Antibody Fv designs against a bacterial cold-shock protein

The Fv covers a surface of the cold-shock protein made of a short helix, neighbouring strands and flanking loops, where acidic and basic side chains lie among small nonpolar ones. All structures and outcomes here are computed predictions, with no experimental confirmation.

Target sequence: MITGTVKFFNADKGYGFITPESGGGDAFVHISAVERAGMSTLNKDQRVSYEMETDRRGKTSAVNLQAA

Starting Fv: VH: QVQLQQSGPRLVRPSQTLSLTCAISGDSIDNDDLYWSWIRQSPSRGLEWLGRTHSFRPSENDYAVSVKSRITVNPDTSRNQFTLQLNSVTPEDTALYYCARGTFSFSKRRLAYWGQGTLVTVSS VL: QSALTQPASVSGSPGQSITISCTGTSSDVGKNGFVTWYQQHPDKAPKVLLYYVSKRASGVSSRFSGSKSGNTASLTISGLQAEDQADYHCSSFLPGVGYVFGGGTKLTVL

Numbering runs sequentially along each chain. Binder residues are marked VH or VL, and unmarked residues belong to the target. At the start, CDR-H1 meets Arg56 and Arg57, CDR-H2 spans the helix and Glu53, and CDR-H3 reaches Ala11, Asp12, His30 and Ile31. VH Arg52, VH Arg109 and CDR-L3 surround Glu35 on the helix. Each design is made from the current lead, initially this Fv.

1. Swapped into the current lead, VH Asp32 to Tyr and VH Ser105 to Tyr impair predicted binding. In CDR-H1, a salt bridge with Arg57 gives way to tyrosine packing against Lys59. In CDR-H3, a hydrogen bond to the Asp12 backbone gives way to a ring resting on Asp12 and Lys13. The new packing apparently does not repay the lost polar contacts.

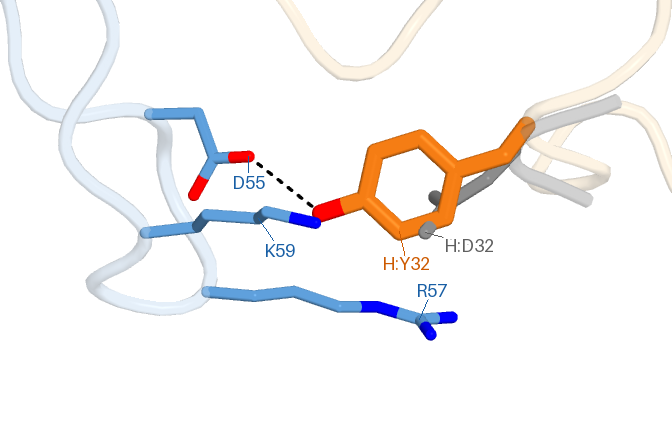
VH Asp32 to Tyr, with the old side chain gray, the new one orange, and target Asp55, Arg57 and Lys59 blue. The close-ups each come from a single predicted structure, whose polar contacts are dashed; the text follows the consensus of the predictions, so the two can differ.

2. The design with VH Phe56 to His and VH Phe104 to Thr is modelled as a far weaker binder than the current lead. The CDR-H2 phenylalanine lies against Arg57 in the lead, and the CDR-H3 one covers His30 and Ile31. Smaller, more polar side chains plausibly give up that packing, but the variant cannot be placed reliably, so its contacts are unknown.

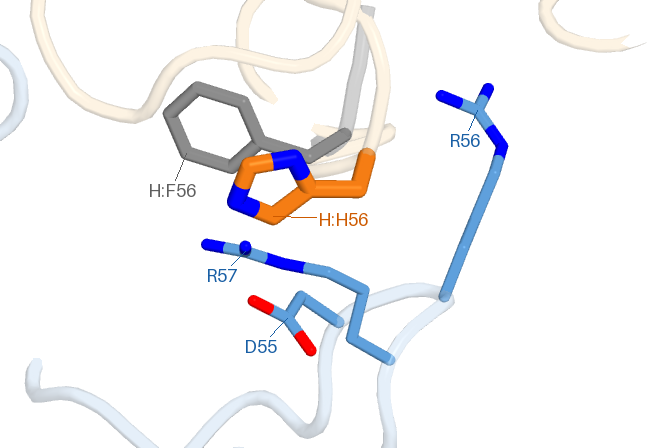
VH Phe56 to His, with target Asp55, Arg56 and Arg57.

3. With VH Tyr35 to Ala and VH His54 to Pro, the complex is predicted to form more readily. The CDR-H1 tyrosine rests on Ser32 and the CDR-H2 histidine grazes His30 and Ser32, whereas neither replacement keeps a steady contact. The gains lie elsewhere: VH Asp32 makes a backbone hydrogen bond to His30, VH Phe56 settles against His30, and VH Arg57 forms a salt bridge with Glu53. Less bulk may let the loops seat better, though neither replacement is tested alone. This design becomes the current lead.

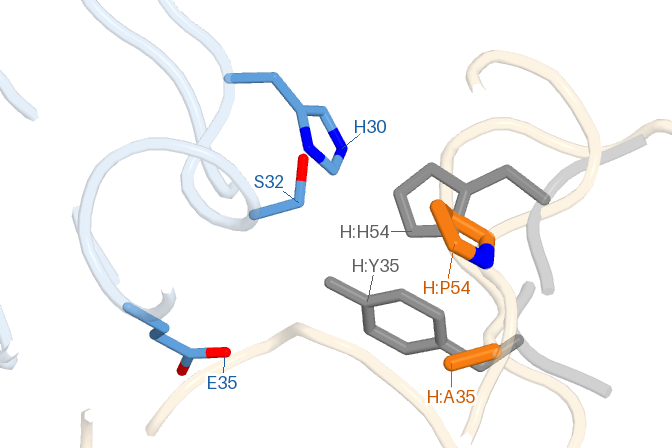
VH Tyr35 to Ala and VH His54 to Pro, with target His30, Ser32 and Glu35.

4. VH Phe56 to Tyr with VH Ser59 to Trp is predicted to reduce affinity relative to the current lead. The tyrosine stays on His30 and adds a hydrogen bond to it. The tryptophan spreads over Glu53, Thr54 and Asp55 but lacks the serine's hydrogen bond to Glu53, and VH Arg57 loses its salt bridges with Glu53 and Asp55. This acidic patch seems to prefer polar partners to a large ring.

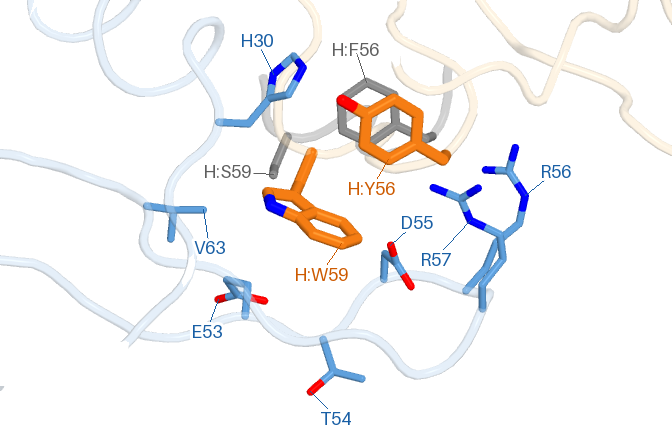
VH Phe56 to Tyr and VH Ser59 to Trp, with target His30, Glu53, Thr54, Asp55 and Arg57.

5. Introduced into the current lead, VH Pro58 to Leu and VL Gly96 to Arg greatly impair modelled binding. The proline only brushes Arg56, while the leucine lies on Glu53, Asp55 and Ser61, perhaps displacing VH Arg57, whose salt bridges disappear. In CDR-L3, the glycine's backbone bond with Glu35 is exchanged for contacts with Ala37 and Gly38. VH Asp30 also parts from Arg56, and a new salt bridge between VH Glu60 and Arg36 evidently fails to compensate.

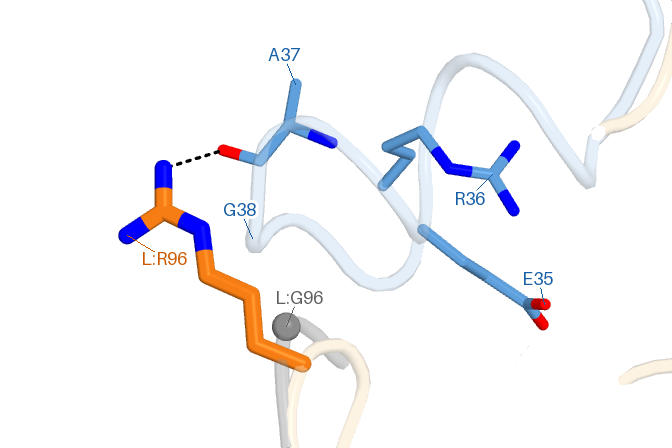
VL Gly96 to Arg, with target Glu35, Arg36, Ala37 and Gly38.

6. The design with VH Ser59 to Thr and VL Gly96 to Ser is computed to be a weaker binder than the current lead. The threonine still hydrogen-bonds to Glu53 and the new serine keeps the backbone bond with Glu35, so the direct contacts do not explain the result. The cost may be indirect, since VH Arg57 loses its salt bridge with Glu53 and VH Glu60 its packing against Ser32 and Ala33.

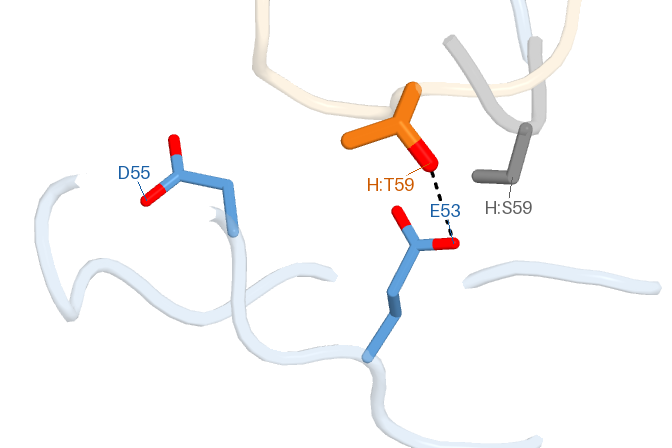
VH Ser59 to Thr near target Glu53 and Asp55, with the earlier binder laid onto the new pose.

7. With VH Ser59 to Tyr and VH Ser107 to His, the complex is expected to form far less readily. In the current lead these serines hydrogen-bond to Glu53 and Asp12, respectively. A small hydroxyl can approach a carboxylate where a ring may not fit, but with no reliable structure for the variant this remains a guess.

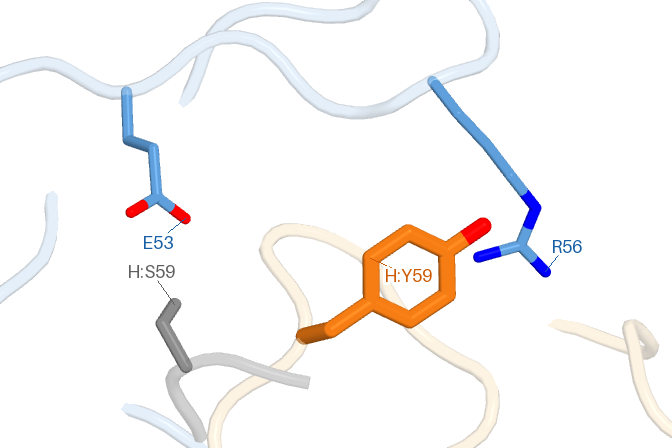
VH Ser59 to Tyr near target Glu53 and Arg56, with the variant laid onto the earlier pose.

8. VH Glu60 to Leu with VL Asn32 to Tyr is predicted to enhance affinity over the current lead. The CDR-H2 glutamate lies against Ser32, Ala33 and Arg36 and bonds to the Ala33 backbone. The leucine covers Ser32, Ala33 and Val63, an uncharged patch that probably suits it better. In CDR-L1, the tyrosine reaches Ser40, where the asparagine has no steady contact, and CDR-H3 gains hydrogen bonds to Asp12. Either replacement could be responsible, and both are carried forward.

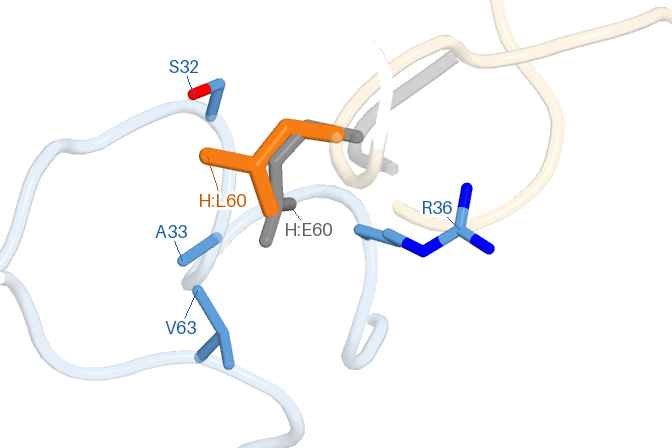
VH Glu60 to Leu, with target Ser32, Ala33, Arg36 and Val63.

9. Swapped into the current lead, VH Phe106 to Leu and VH Arg109 to Leu sharply impair predicted binding. VH Leu106 touches Ala11, Ile31 and Ser40 but lacks the phenylalanine's backbone bonds to Ala11 and Asp12. VH Leu109 gives up the salt bridge with Glu35 and finds no other partner. Neighbouring serines also lose bonds to Asp12, suggesting a general loosening of CDR-H3.

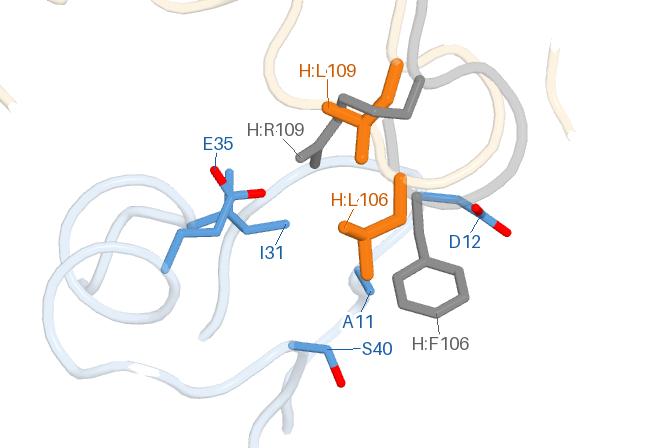
VH Phe106 to Leu and VH Arg109 to Leu, with target Ala11, Asp12, Ile31, Glu35 and Ser40.

10. The design with VL Phe93 to His and VL Pro95 to Tyr is modelled as a much weaker binder than the current lead. The histidine rests on Glu35, as the phenylalanine does. The proline fits against Gly38, Met39 and Ser40, while the tyrosine trades Gly38 for Glu35 and bonds to the Ser40 backbone. These modest local changes hardly explain the drop. The Fv may shift as a whole, since VH Asp32 loses its bond to His30 and VH Arg57 its hold on Glu53.

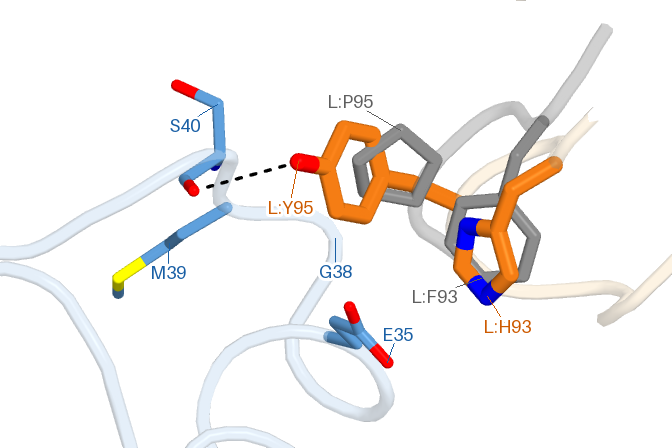
VL Phe93 to His and VL Pro95 to Tyr, with target Glu35, Gly38, Met39 and Ser40.

11. With VH Asp32 to His and VH Ser105 to Trp, the complex is predicted to form far less readily. In the current lead, the aspartate makes a backbone hydrogen bond to His30 and the serine bonds to Asp12. The variant has no trustworthy pose, so crowding at Asp12 and the loss of negative charge near the target's basic loop are only possible causes.

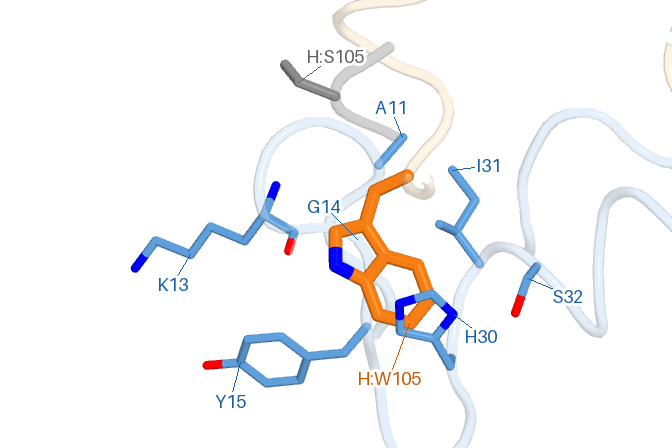
VH Ser105 to Trp near target Ala11, Lys13, Tyr15 and His30, with the variant laid onto the earlier pose.

12. VH Ala35 to Ser with VH Phe106 to Gln is predicted to enhance affinity over the current lead. VH position 35 has no steady target contact before or after. The glutamine keeps the phenylalanine's packing and backbone bond with Ala11, though not its bond to Asp12. It also touches Ile31 and hydrogen-bonds to Glu35 and the Ser40 backbone. An amide can satisfy polar groups that a phenyl ring cannot, although the serine may contribute indirectly. This design becomes the current lead.

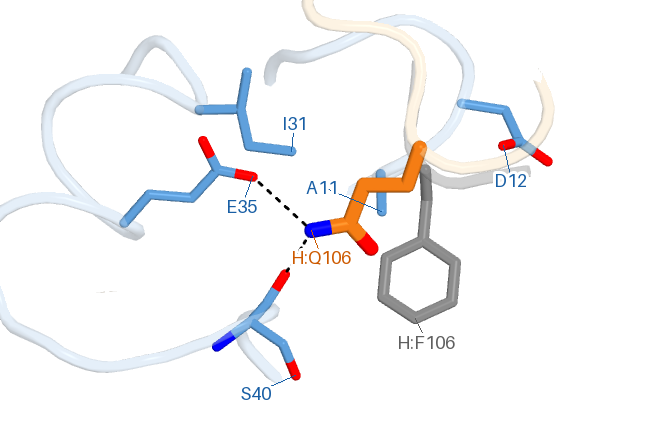
VH Phe106 to Gln, with target Ala11, Asp12, Ile31, Glu35 and Ser40.

13. Placed in the current lead, VH Asp32 to Tyr and VH Ser107 to Phe greatly impair computed binding. The tyrosine keeps the backbone bond to His30 but cannot form the salt bridge with Arg57. The phenylalanine leans on Asp12 without the serine's hydrogen bonds. The links from VH Asp30 to Arg56 and from VH Gln106 to Glu35 also vanish. Rings again seem poor substitutes for polar partners of charged residues.

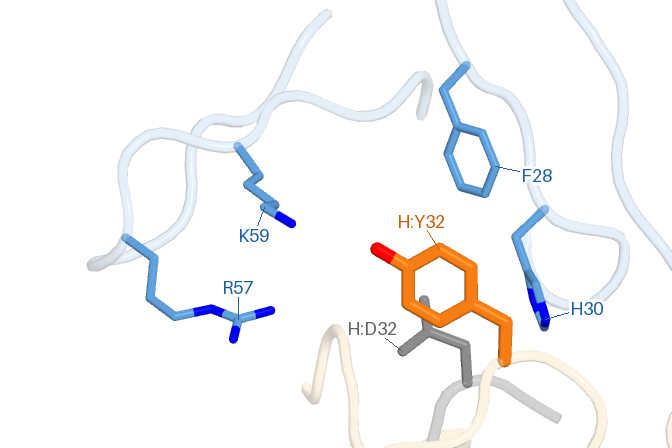
VH Asp32 to Tyr, with target Phe28, His30, Arg57 and Lys59.

14. The design with VH Arg52 to Lys and VH Ser107 to Ala is modelled as a weaker binder than the current lead. The lysine keeps the charge yet loses the salt bridge with Glu35, suggesting that arginine's reach or shape matters. The alanine retains the backbone bond to Asp12 but has no hydroxyl for the side-chain bond, and VH Ser105 loses its bond to the Asp12 backbone.

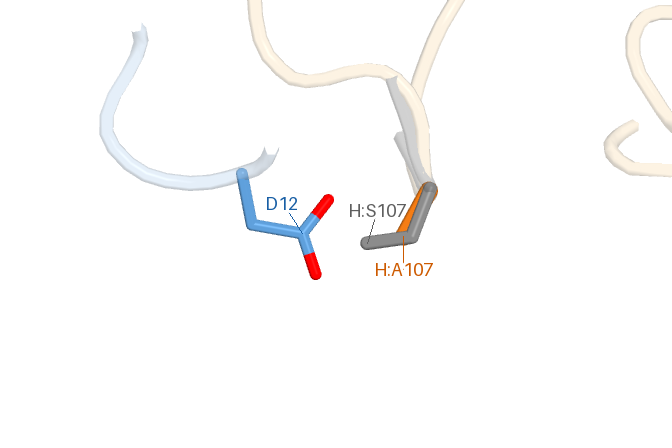
VH Ser107 to Ala, with target Asp12.

15. With VH Pro54 to Arg and VH Phe104 to Pro, the complex is expected to form far less readily. The arginine lies against His30, whereas VH Pro54 only skims Ser32. VH Pro104 keeps the phenylalanine's contact with His30 and Ile31 but not Ser32, and VH Gln106 loses its bond to Glu35. Proline may distort CDR-H3, or renewed bulk at VH position 54 may unseat the loops.

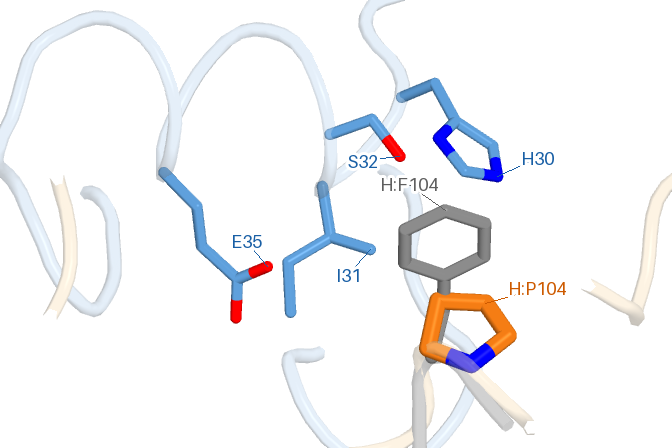
VH Phe104 to Pro, with target His30, Ile31, Ser32 and Glu35.

16. VH Phe56 to Met with VH Phe104 to Ser is predicted to reduce affinity relative to the current lead. Both phenylalanines lie against His30 in the lead. The methionine leaves it and only grazes Asp55 and Arg56, while the serine offers a hydrogen bond to His30 in place of packing across His30, Ile31 and Ser32. VH Asp30 and VH Arg57 lose their salt bridges with Arg56 and Glu53, respectively, so the rings may also help position their neighbours.

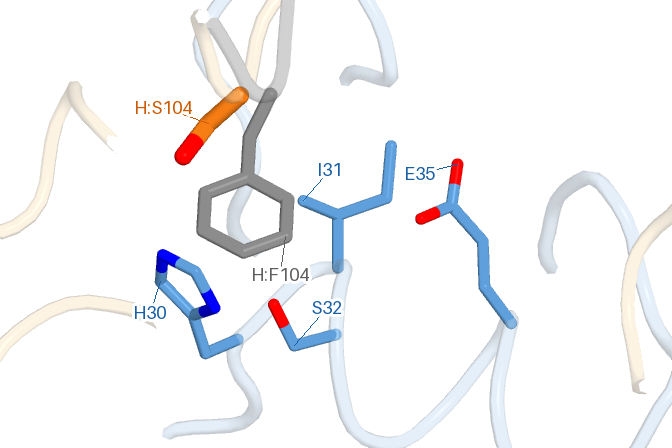
VH Phe104 to Ser, with target His30, Ile31, Ser32 and Glu35.

The best overall is design 12, which has a confidently modelled interface and is predicted to bind far better than the starting Fv. Its net replacements are VH Tyr35 to Ser, VH His54 to Pro, VH Glu60 to Leu, VH Phe106 to Gln and VL Asn32 to Tyr.

Final Fv: VH: QVQLQQSGPRLVRPSQTLSLTCAISGDSIDNDDLSWSWIRQSPSRGLEWLGRTPSFRPSLNDYAVSVKSRITVNPDTSRNQFTLQLNSVTPEDTALYYCARGTFSQSKRRLAYWGQGTLVTVSS VL: QSALTQPASVSGSPGQSITISCTGTSSDVGKYGFVTWYQQHPDKAPKVLLYYVSKRASGVSSRFSGSKSGNTASLTISGLQAEDQADYHCSSFLPGVGYVFGGGTKLTVL

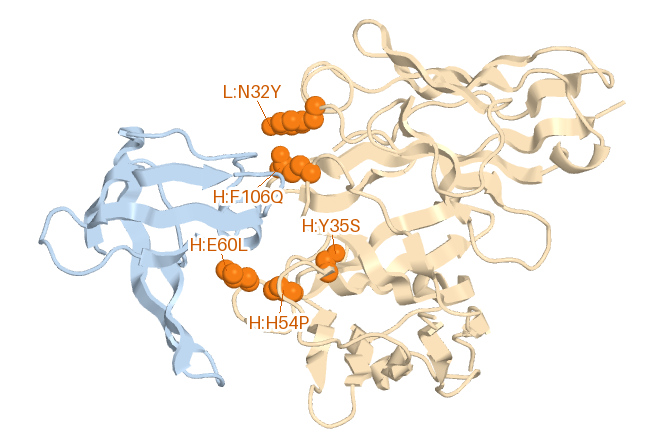
The final complex, with the target pale blue, the binder pale orange and side chains that differ from the start as orange spheres.

The predictions favor a binder that gives the target's charged patches matching partners. That means aspartates at VH 30 and 32 for Arg56 and Arg57, arginines at VH 52 and 109 for Glu35, and arginine at VH 57 for Glu53 and Asp55. Serines suit VH 59 beside Glu53 and VH 105 and 107 beside Asp12, while glutamine at VH 106 links Ala11, Glu35 and Ser40.

Packing is favored in specific places: phenylalanines at VH 56 and 104 around His30, leucine at VH 60 against Ala33 and Val63, and VL Tyr32 on Ser40. VL Phe93, VL Pro95 and VL Gly96 follow the surface from Glu35 to Ser40, and compact residues suit VH 35 and 54.

Because the replacements come in pairs, each single-position preference is an inference. Taken together, the predictions argue against putting rings in place of the hydrogen-bonding serines or VH Asp32, removing the aromatic cover from His30, or adding bulk at the tip of CDR-L3. They also disfavor changes, even distant ones, that break the salt bridge between VH Arg57 and target Glu53.